# A nanobody against a putative acetyltransferase

The target is a putative acetyltransferase from Gammaproteobacteria, possibly a single domain of it: MYLLTNDEMAFGFIVGVGNTANRNKHCMSLVIGLLQAVTGQGFGKELVNKLEGWAISHGYSRLELTVMQHNERAKRLYESCGFEVEGLKRHSLVVDGEYVNELYMSKLLTA

The starting binder is a nanobody (VHH): QVQLVESGGSLVQPGGSLRLSCAASGRTDGILSMGWFRQAPGKEREFVAAINFVGGTINYADSAKGRFTLSRDNTKNTVYLQMNSLKPDDTAVYYCAAEALFRLGGRYEIEGYWGQGTQVTVSS

Structure prediction before any mutation:
Amino acid sequence: MYLLTNDEMAFGFIVGVGNTANRNKHCMSLVIGLLQAVTGQGFGKELVNKLEGWAISHGYSRLELTVMQHNERAKRLYESCGFEVEGLKRHSLVVDGEYVNELYMSKLLTA
Amino acid sequence: QVQLVESGGSLVQPGGSLRLSCAASGRTDGILSMGWFRQAPGKEREFVAAINFVGGTINYADSAKGRFTLSRDNTKNTVYLQMNSLKPDDTAVYYCAAEALFRLGGRYEIEGYWGQGTQVTVSS
């Protein structure tokens, strides 16, 4: 598990979770958290780019994540970083008593 | 999951000092950072100061440098903002903020939390 933050504010975190199996150790899963007051494509994009650079230098070739289908802000952030939607994960969450879909998104990395 | 309670806001004269506290309770073992934002009437909420719990780095907004000092009591999950040489422009509601990492159902999540705010008024 690898943790990065915005150097200027000590808020805004991205976590990369690696894999240990030979068949998927090239993949890293992402989780990003931003406070509402620091949300914006600039800060989030900087964190994703920073983790991407770290991942490339450590032999990863694929980043992947899930995002709630209705979370347009996060989806746009990931698309601006070069992530692509790969599929729909149906009813993968229960939020406030309701089933919620997630999108699978990924980015293939070039060394 | 994390609750933040601010205290210490008051009315002070220009040039005075105040110390704000923010205590975290609930599931505090995943807290990554804590800090302060402020919001003056009619303005957007702006960053003041924060500490990264992982590396211990403390960051200040330009408006706070040299006048405000952030400190931390790890044993109580509490951060303090010592505010010196206060000016009328420092009048605002001061909000504690935190980000915390949780493991939910085998996945990691990062969530942000806000306190309800404490009023600081700098006036004659």
């Amino acid at each position: 598990m690898y943790l990065l933050t915005n150097d200027e504010m000590a808020f805004g975190f991205i976590v990369g979770v690696g894999n240990t199996a030979n068949r998927n150790k090239h993949c890293m899963s992402l989780v990003i958290g931003l406070l509402q007051a620091v949300t914006g494509q600039g800060f989030g994009k900087e964190l994703v780019n920073k983790l991407e650079g770290w991942a490339i230098s450590h032999g990863y070739s694929r980043l992947e994540l899930t995002v709630m289908q209705h979370n347009e802000r996060a989806k746009r952030l990931y698309e601006s970083c070069g992530f692509e939607v790969e599929g729909l994960k149906r009813h993968s969450l229960v939020v406030d008593g309701e089933y919620v879909n997630e999108l699978y998104m990924s980015k293939l990395l070039t060394a | 999951q994390v609750q933040l309670v601010e205290s210490g806001g008051s009315l002070v004269q220009p040039g005075g000092s105040l110390r704000l506290s923010c205590a975290a309770s609930g599931r505090t073992d995943g807290i990554l950072s804590m800090g302060w934002f402020r919001q003056a009437p009619g303005k957007e909420r702006e960053f003041v100061a924060a500490i990264n719990f992982v590396g211990g780095t403390i960051n200040y907004a330009d408006s706070a440098k040299g006048r405000f000092t952030l400190s931390r009591d790890n044993t109580k999950n509490t951060v303090y903002l010592q505010m010196n040489s206060l000016k009328p422009d420092d009048t605002a509601v001061y909000y504690c903020a935190a980000e915390a990492l949780f493991r939910l159902g085998g996945r990691y999540e990062i969530e942000g939390y806000w306190g309800q705010g404490t009023q600081v008024t700098v006036s004659s």

Numbering is sequential along each chain and follows no antibody scheme. All structures and outcomes here are computed predictions, untested by experiment.

The site is largely hydrophobic. The target's strands present L3, F13, V15, V17 and V31 through G33, while its loops supply M1, T5 through F11, L35, A37 and V38. The binder covers target F11 with framework and CDR residues, and all three CDRs meet target F13. Each variant is made from the parent sequence, the best design up to that point.

## 1. L32P + N52D

Binder L32, in CDR1, rests against target L3 and F13, and binder N52, in CDR2, also touches F13. Set against the parent sequence, L32P + N52D is predicted to bind less well. No reliable pose emerges. Proline may distort the loop, or aspartate may bury a charge beside an aromatic ring, but their effects cannot be separated.

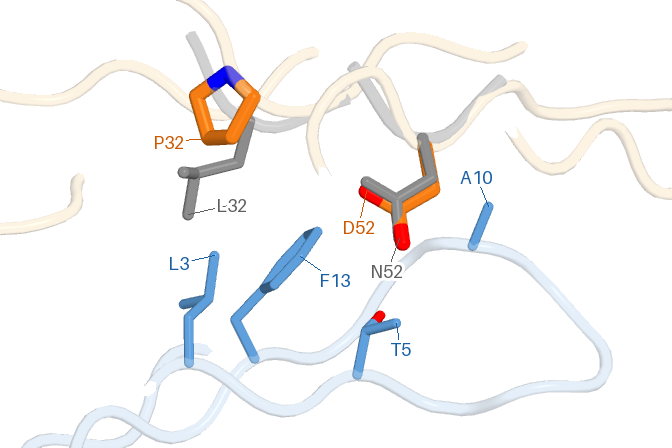
L32P + N52D overlaid on the parent pose near target L3, T5, A10 and F13, with old side chains gray, new ones orange and target residues blue. Throughout, dashed lines are the polar contacts of just the one model drawn; only those that persist from model to model count as bonds in the text.

## 2. Y113P

Binder Y113, in CDR3, only grazes target L35. In the prediction, Y113P seems to hurt binding, and the binder cannot be placed with confidence. With so little direct contact at stake, the likelier cause is proline's constraint on the backbone or the loss of the ring's support for the loop.

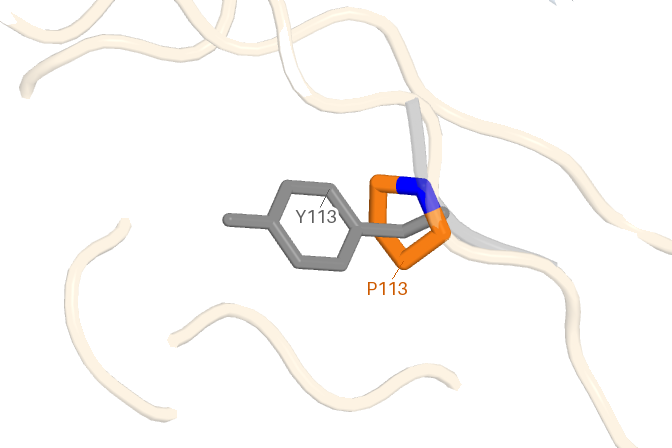
Y113P overlaid on the parent pose, with no target residue near enough to be drawn.

## 3. M34I + L101W

This variant changes binder M34 in CDR1, which brushes target F11, and binder L101 in CDR3, which lies against target M1. The computed verdict is an impaired binder, with no dependable pose. A β-branched isoleucine might disturb the nanobody's core, or tryptophan might be too bulky for its place.

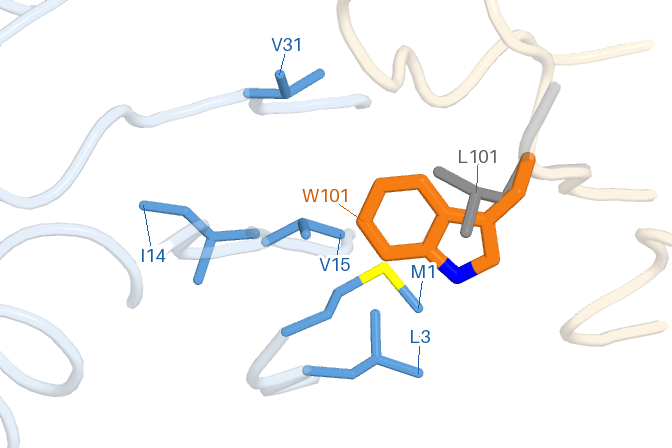
L101W overlaid on the parent pose near target M1, L3, I14, V15 and V31.

## 4. A50F

Binder A50, in CDR2, sets its methyl group against target F11. The verdict on A50F is reduced predicted binding. The arrangement of the complex becomes uncertain, plausibly because the new ring competes for the space that target F11 occupies.

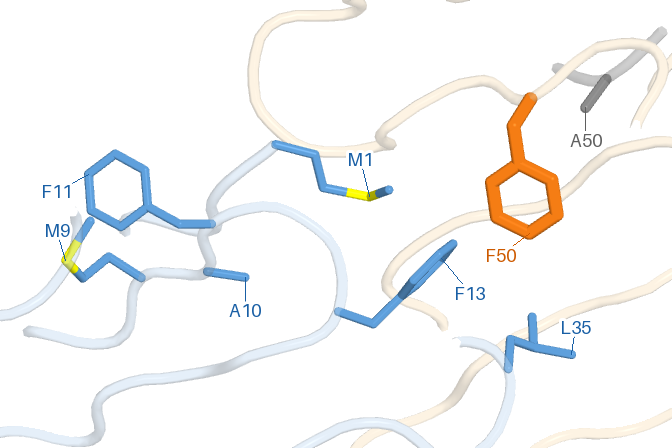
A50F with nearby target residues, including M9, A10, F11 and F13.

## 5. M34L

Binder M34, at the fringe of target F11, now changes alone. Relative to the parent sequence, M34L is predicted to bind better, and it is carried forward. Leucine touches target F11 just as lightly, so the contacts do not explain the gain.

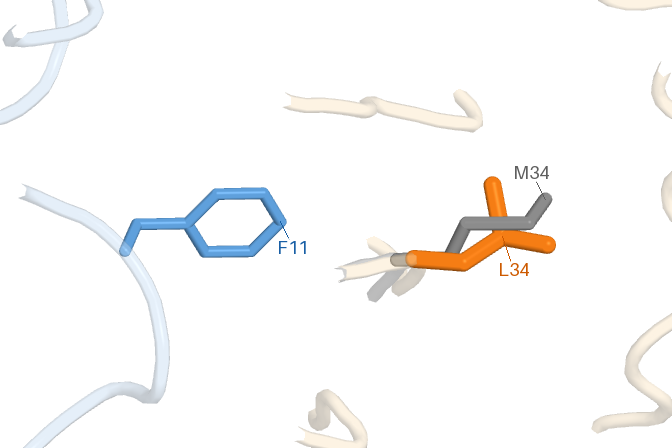
M34L beside target F11.

## 6. L34M + G112M

Binder L34 skims target F11, and binder G112, in CDR3, skims target L35. When L34M + G112M is compared with the parent sequence, its modelled binding is inferior. No trustworthy pose results. A long side chain at 112 may crowd the loop, although the simultaneous return to methionine at 34 prevents assigning the loss to either substitution.

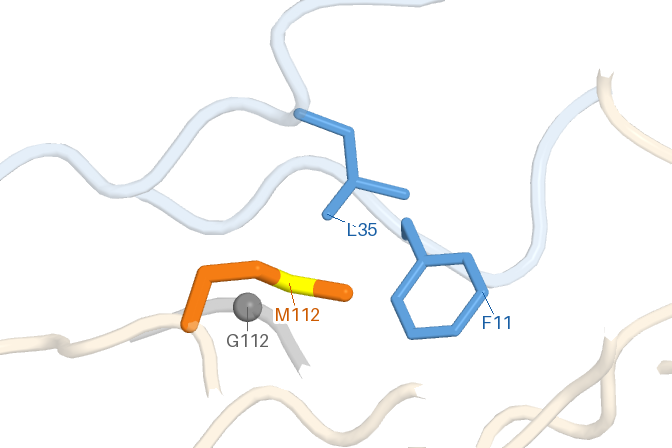
G112M near target F11 and L35.

## 7. A97G

Binder A97, at the base of CDR3, contacts target F11. A97G appears to weaken predicted binding and leaves the pose unresolved. Removing the methyl group probably opens a gap beside the target's ring, and glycine may also loosen the backbone.

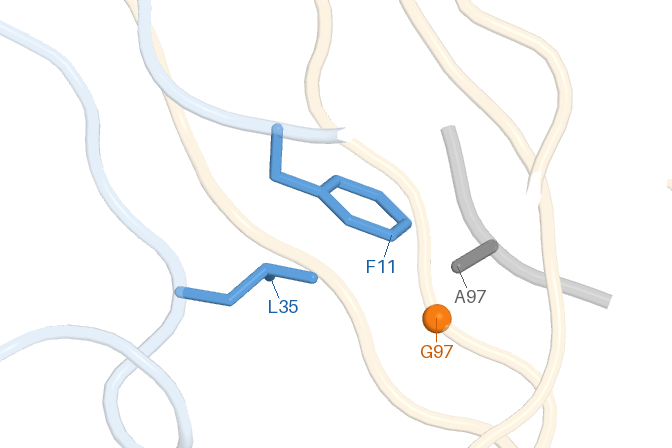
A97G near target F11 and L35.

## 8. I110V

Binder I110, in CDR3, lies across the target's strands at F13, V15, V31, I32 and G33. The I110V variant is computed to be a poorer binder, without a convincing pose. Valine is only one carbon smaller, which suggests that this hydrophobic patch needs a side chain large enough to fill it.

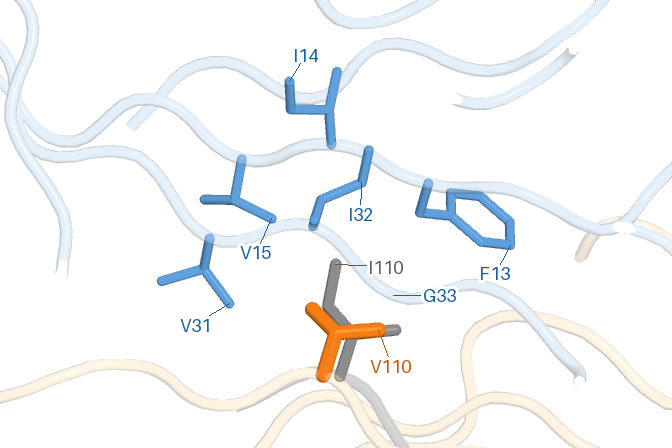
I110V against target F13, I14, V15, V31, I32 and G33.

## 9. G55L

Binder G55, in CDR2, has no steady contact with the target. For G55L the predicted verdict is improved binding, and the substitution joins the parent sequence.

Leucine reaches target T5 and D7. Nearby, binder N52 gains a hydrogen bond to target T5 and binder V54 meets target F13, while binder N59 loses contact with target E8. Leucine probably extends the interface by covering the carbon portions of these polar loop residues, and it may help settle the rest of CDR2.

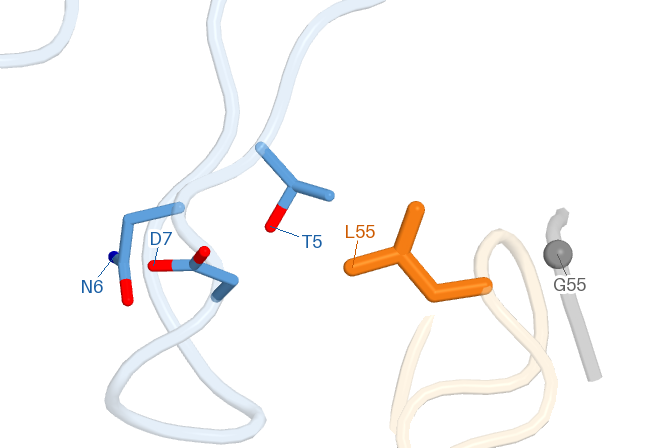
G55L beside target T5, N6 and D7.

## 10. S33I + A97Y

Binder S33, in CDR1, hydrogen-bonds to the backbone of target A10 and touches target F11 and F13. Binder A97 also meets F11. Against the parent sequence, S33I + A97Y ranks far worse in predicted binding, and no credible pose is found. Isoleucine lacks serine's hydroxyl, and both substitutions add bulk around target F11, so either or both could be responsible.

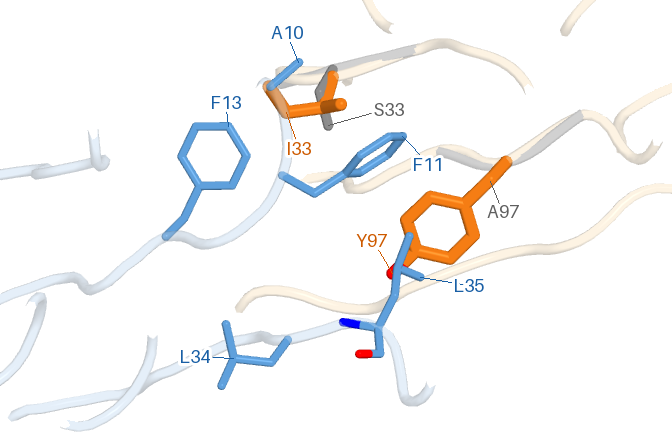
S33I + A97Y overlaid on the parent pose near target A10, F11, F13, L34 and L35.

## 11. S33L

Here binder S33, with its bond to target A10 and its contacts with F11 and F13, changes alone. Set beside the parent sequence, S33L shows inferior predicted binding.

Leucine touches target A10 and F13 but gives up the hydrogen bond and the F11 contact. Binder A50, N52 and N59 lose their packing against target F11, A10 and M9 respectively, although N59 picks up A10. A small polar residue seems to let this target loop sit more snugly.

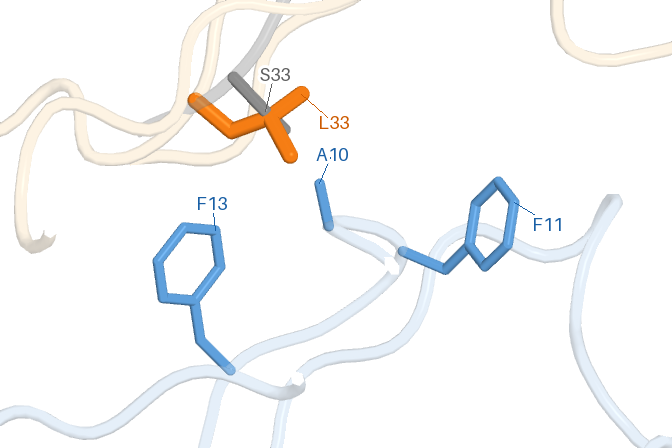
S33L near target A10, F11 and F13.

## 12. Y108V

Binder Y108, in CDR3, leans on target M1 and V17. Y108V seems not to matter for predicted binding, and the parent sequence keeps tyrosine. Valine holds both contacts, though binder L101 loses touch with target M1. The aromatic ring therefore appears dispensable.

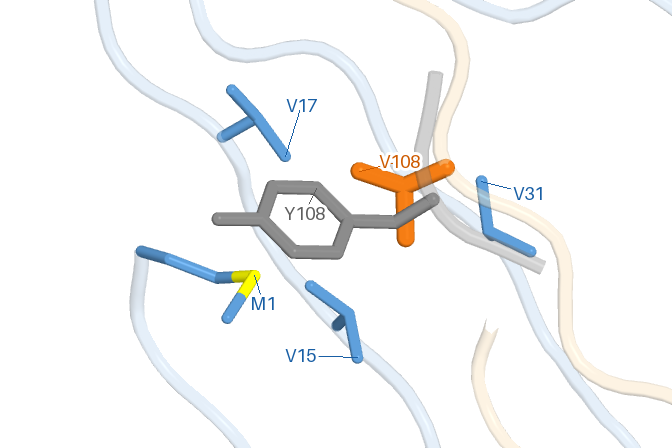
Y108V near target M1, V15, V17 and V31.

## 13. E99N

Binder E99, in CDR3, lies against target F11, F13 and L35 and hydrogen-bonds to the backbone of target G12 and L35. The E99N variant is predicted to be a severely impaired binder, with no reliable placement. Asparagine is polar and shorter, so it probably neither reaches those backbone groups nor covers the surrounding hydrophobic surface.

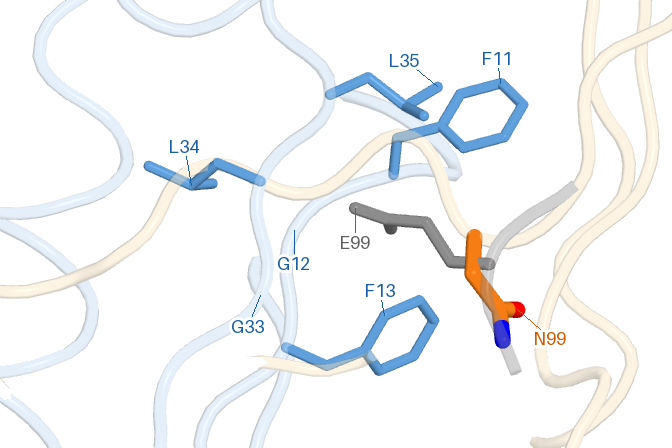
E99N overlaid on the parent pose near target F11, G12, F13, G33, L34 and L35.

## 14. A50G + I110F

Binder A50 touches target F11, while binder I110 now spans target F13 through V15 and V31 through G33. The verdict on A50G + I110F is improved modelled binding, and both substitutions are kept.

Phenylalanine covers the same residues as isoleucine, whereas glycine only brushes target A10. Binder E99 gains target G33 but loses its packing and hydrogen bond with target L35, and binder L101 leaves target M1. Fuller coverage of the strands would fit the earlier loss with valine, but extra room at 50 would equally fit the loss with A50F. Neither substitution can take the credit alone.

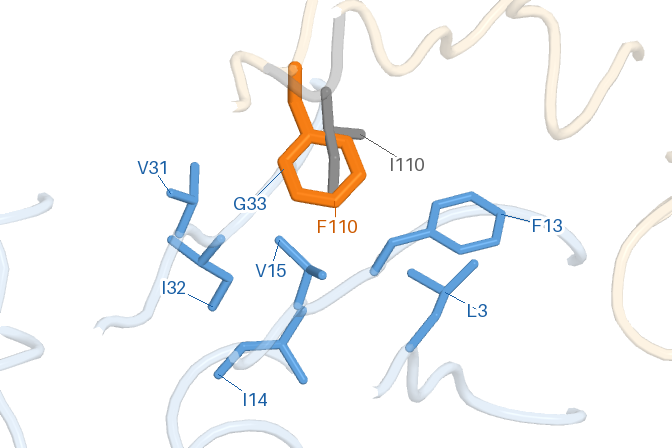
I110F against target L3, F13, I14, V15, V31, I32 and G33.

## 15. E99M

Binder E99 now contacts target F11, F13 and G33 and hydrogen-bonds to the backbone of target L34. Relative to the parent sequence, E99M is computed to bind better, and it is carried forward.

Methionine nestles against target F13, G33, L34 and L35. Binder N52 gains a hydrogen bond to the backbone of target M9, while binder F47 and N59 lose their packing against that residue. Taken with E99N, this suggests that reach matters more than polarity: methionine keeps a long side chain while avoiding the cost of burying a charge.

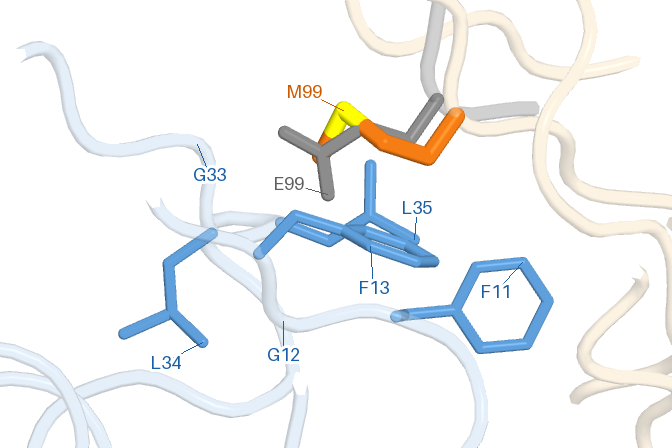
E99M among target F11, G12, F13, G33, L34 and L35.

## 16. G112A

Binder G112 makes only glancing contact with target L35. Compared with the parent sequence, G112A is about equal in predicted binding, and it is not adopted.

Alanine's contact remains marginal. Target A10 trades binder S33 and N52 for F47 as packing partners, binder F37 loses target V38, and binder N59 gains a hydrogen bond to the backbone of target D7. A methyl group appears to fit, with the other shifts perhaps cancelling out.

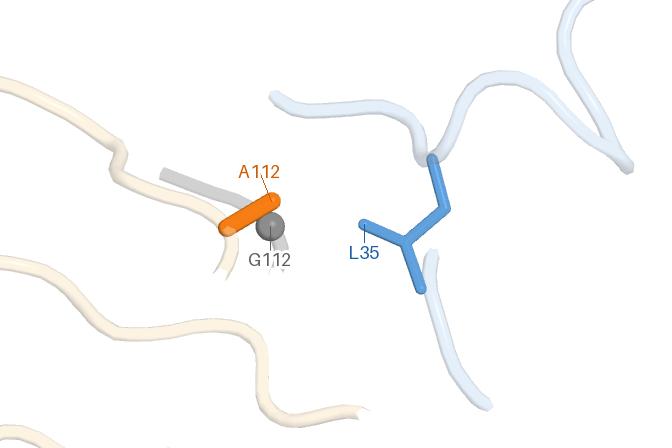
G112A beside target L35.

## 17. L34M

Binder L34, still in faint contact with target F11, returns to methionine. L34M seems to make little difference to predicted binding, so leucine stays.

Methionine likewise grazes target F11. Binder N59 gains a hydrogen bond to the backbone of target D7, binder N52 loses its bond to target M9, and binder M99 loses target G33. Leucine's earlier advantage may depend on the surrounding sequence, which has since changed.

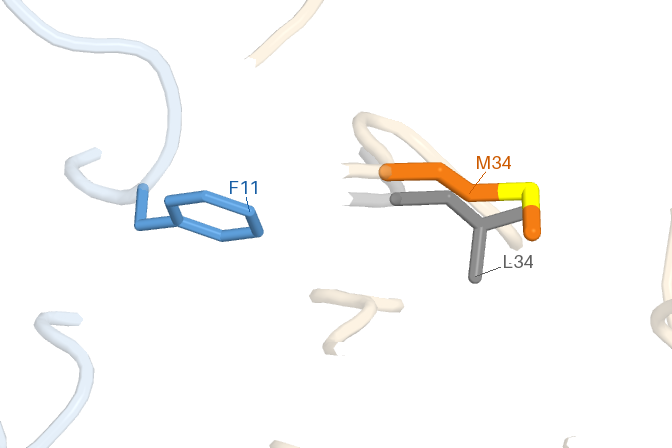
L34M beside target F11.

## The resulting design and what the target asks of a binder

The best design carries M34L + A50G + G55L + E99M + I110F: QVQLVESGGSLVQPGGSLRLSCAASGRTDGILSLGWFRQAPGKEREFVAGINFVLGTINYADSAKGRFTLSRDNTKNTVYLQMNSLKPDDTAVYYCAAMALFRLGGRYEFEGYWGQGTQVTVSS

It is predicted to bind far better than the starting nanobody, with moderate confidence in the modelled interface.

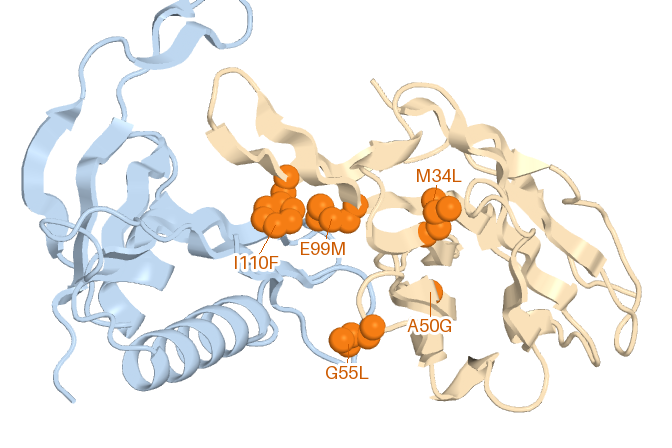
The whole final complex, with the target pale blue, the binder pale orange and side chains that differ from the start as orange spheres.

The predictions favor substantial hydrophobic side chains over the target's strands. Binder position 99 does best with long, uncharged methionine beside target F13 and L35, and position 110 with phenylalanine, tested only alongside A50G. Leucine at binder position 55 extends the interface to target T5 and D7.

Around target F11, they favor small binder residues: a hydrogen-bonding serine at 33, alanine at 97, and glycine or alanine at 50. The binder's framework aromatics F37, F47 and W114 and the salt bridge from binder R107 to target E102 persist, though none is tested by substitution. Binder L32 and N52 keep their contact with target F13, and N52 adds hydrogen bonds to the neighboring target loop. There is latitude in the binder for valine at 108, alanine at 112 and, in the final setting, either leucine or methionine at 34.

The predictions disfavor bulk at binder positions 33 and 50, shorter side chains at 97, 99 and 110, and proline at 113. Overall, they point to a binder that fills the hydrophobic surface of the strands while fitting closely around the target's F11 loop without crowding it.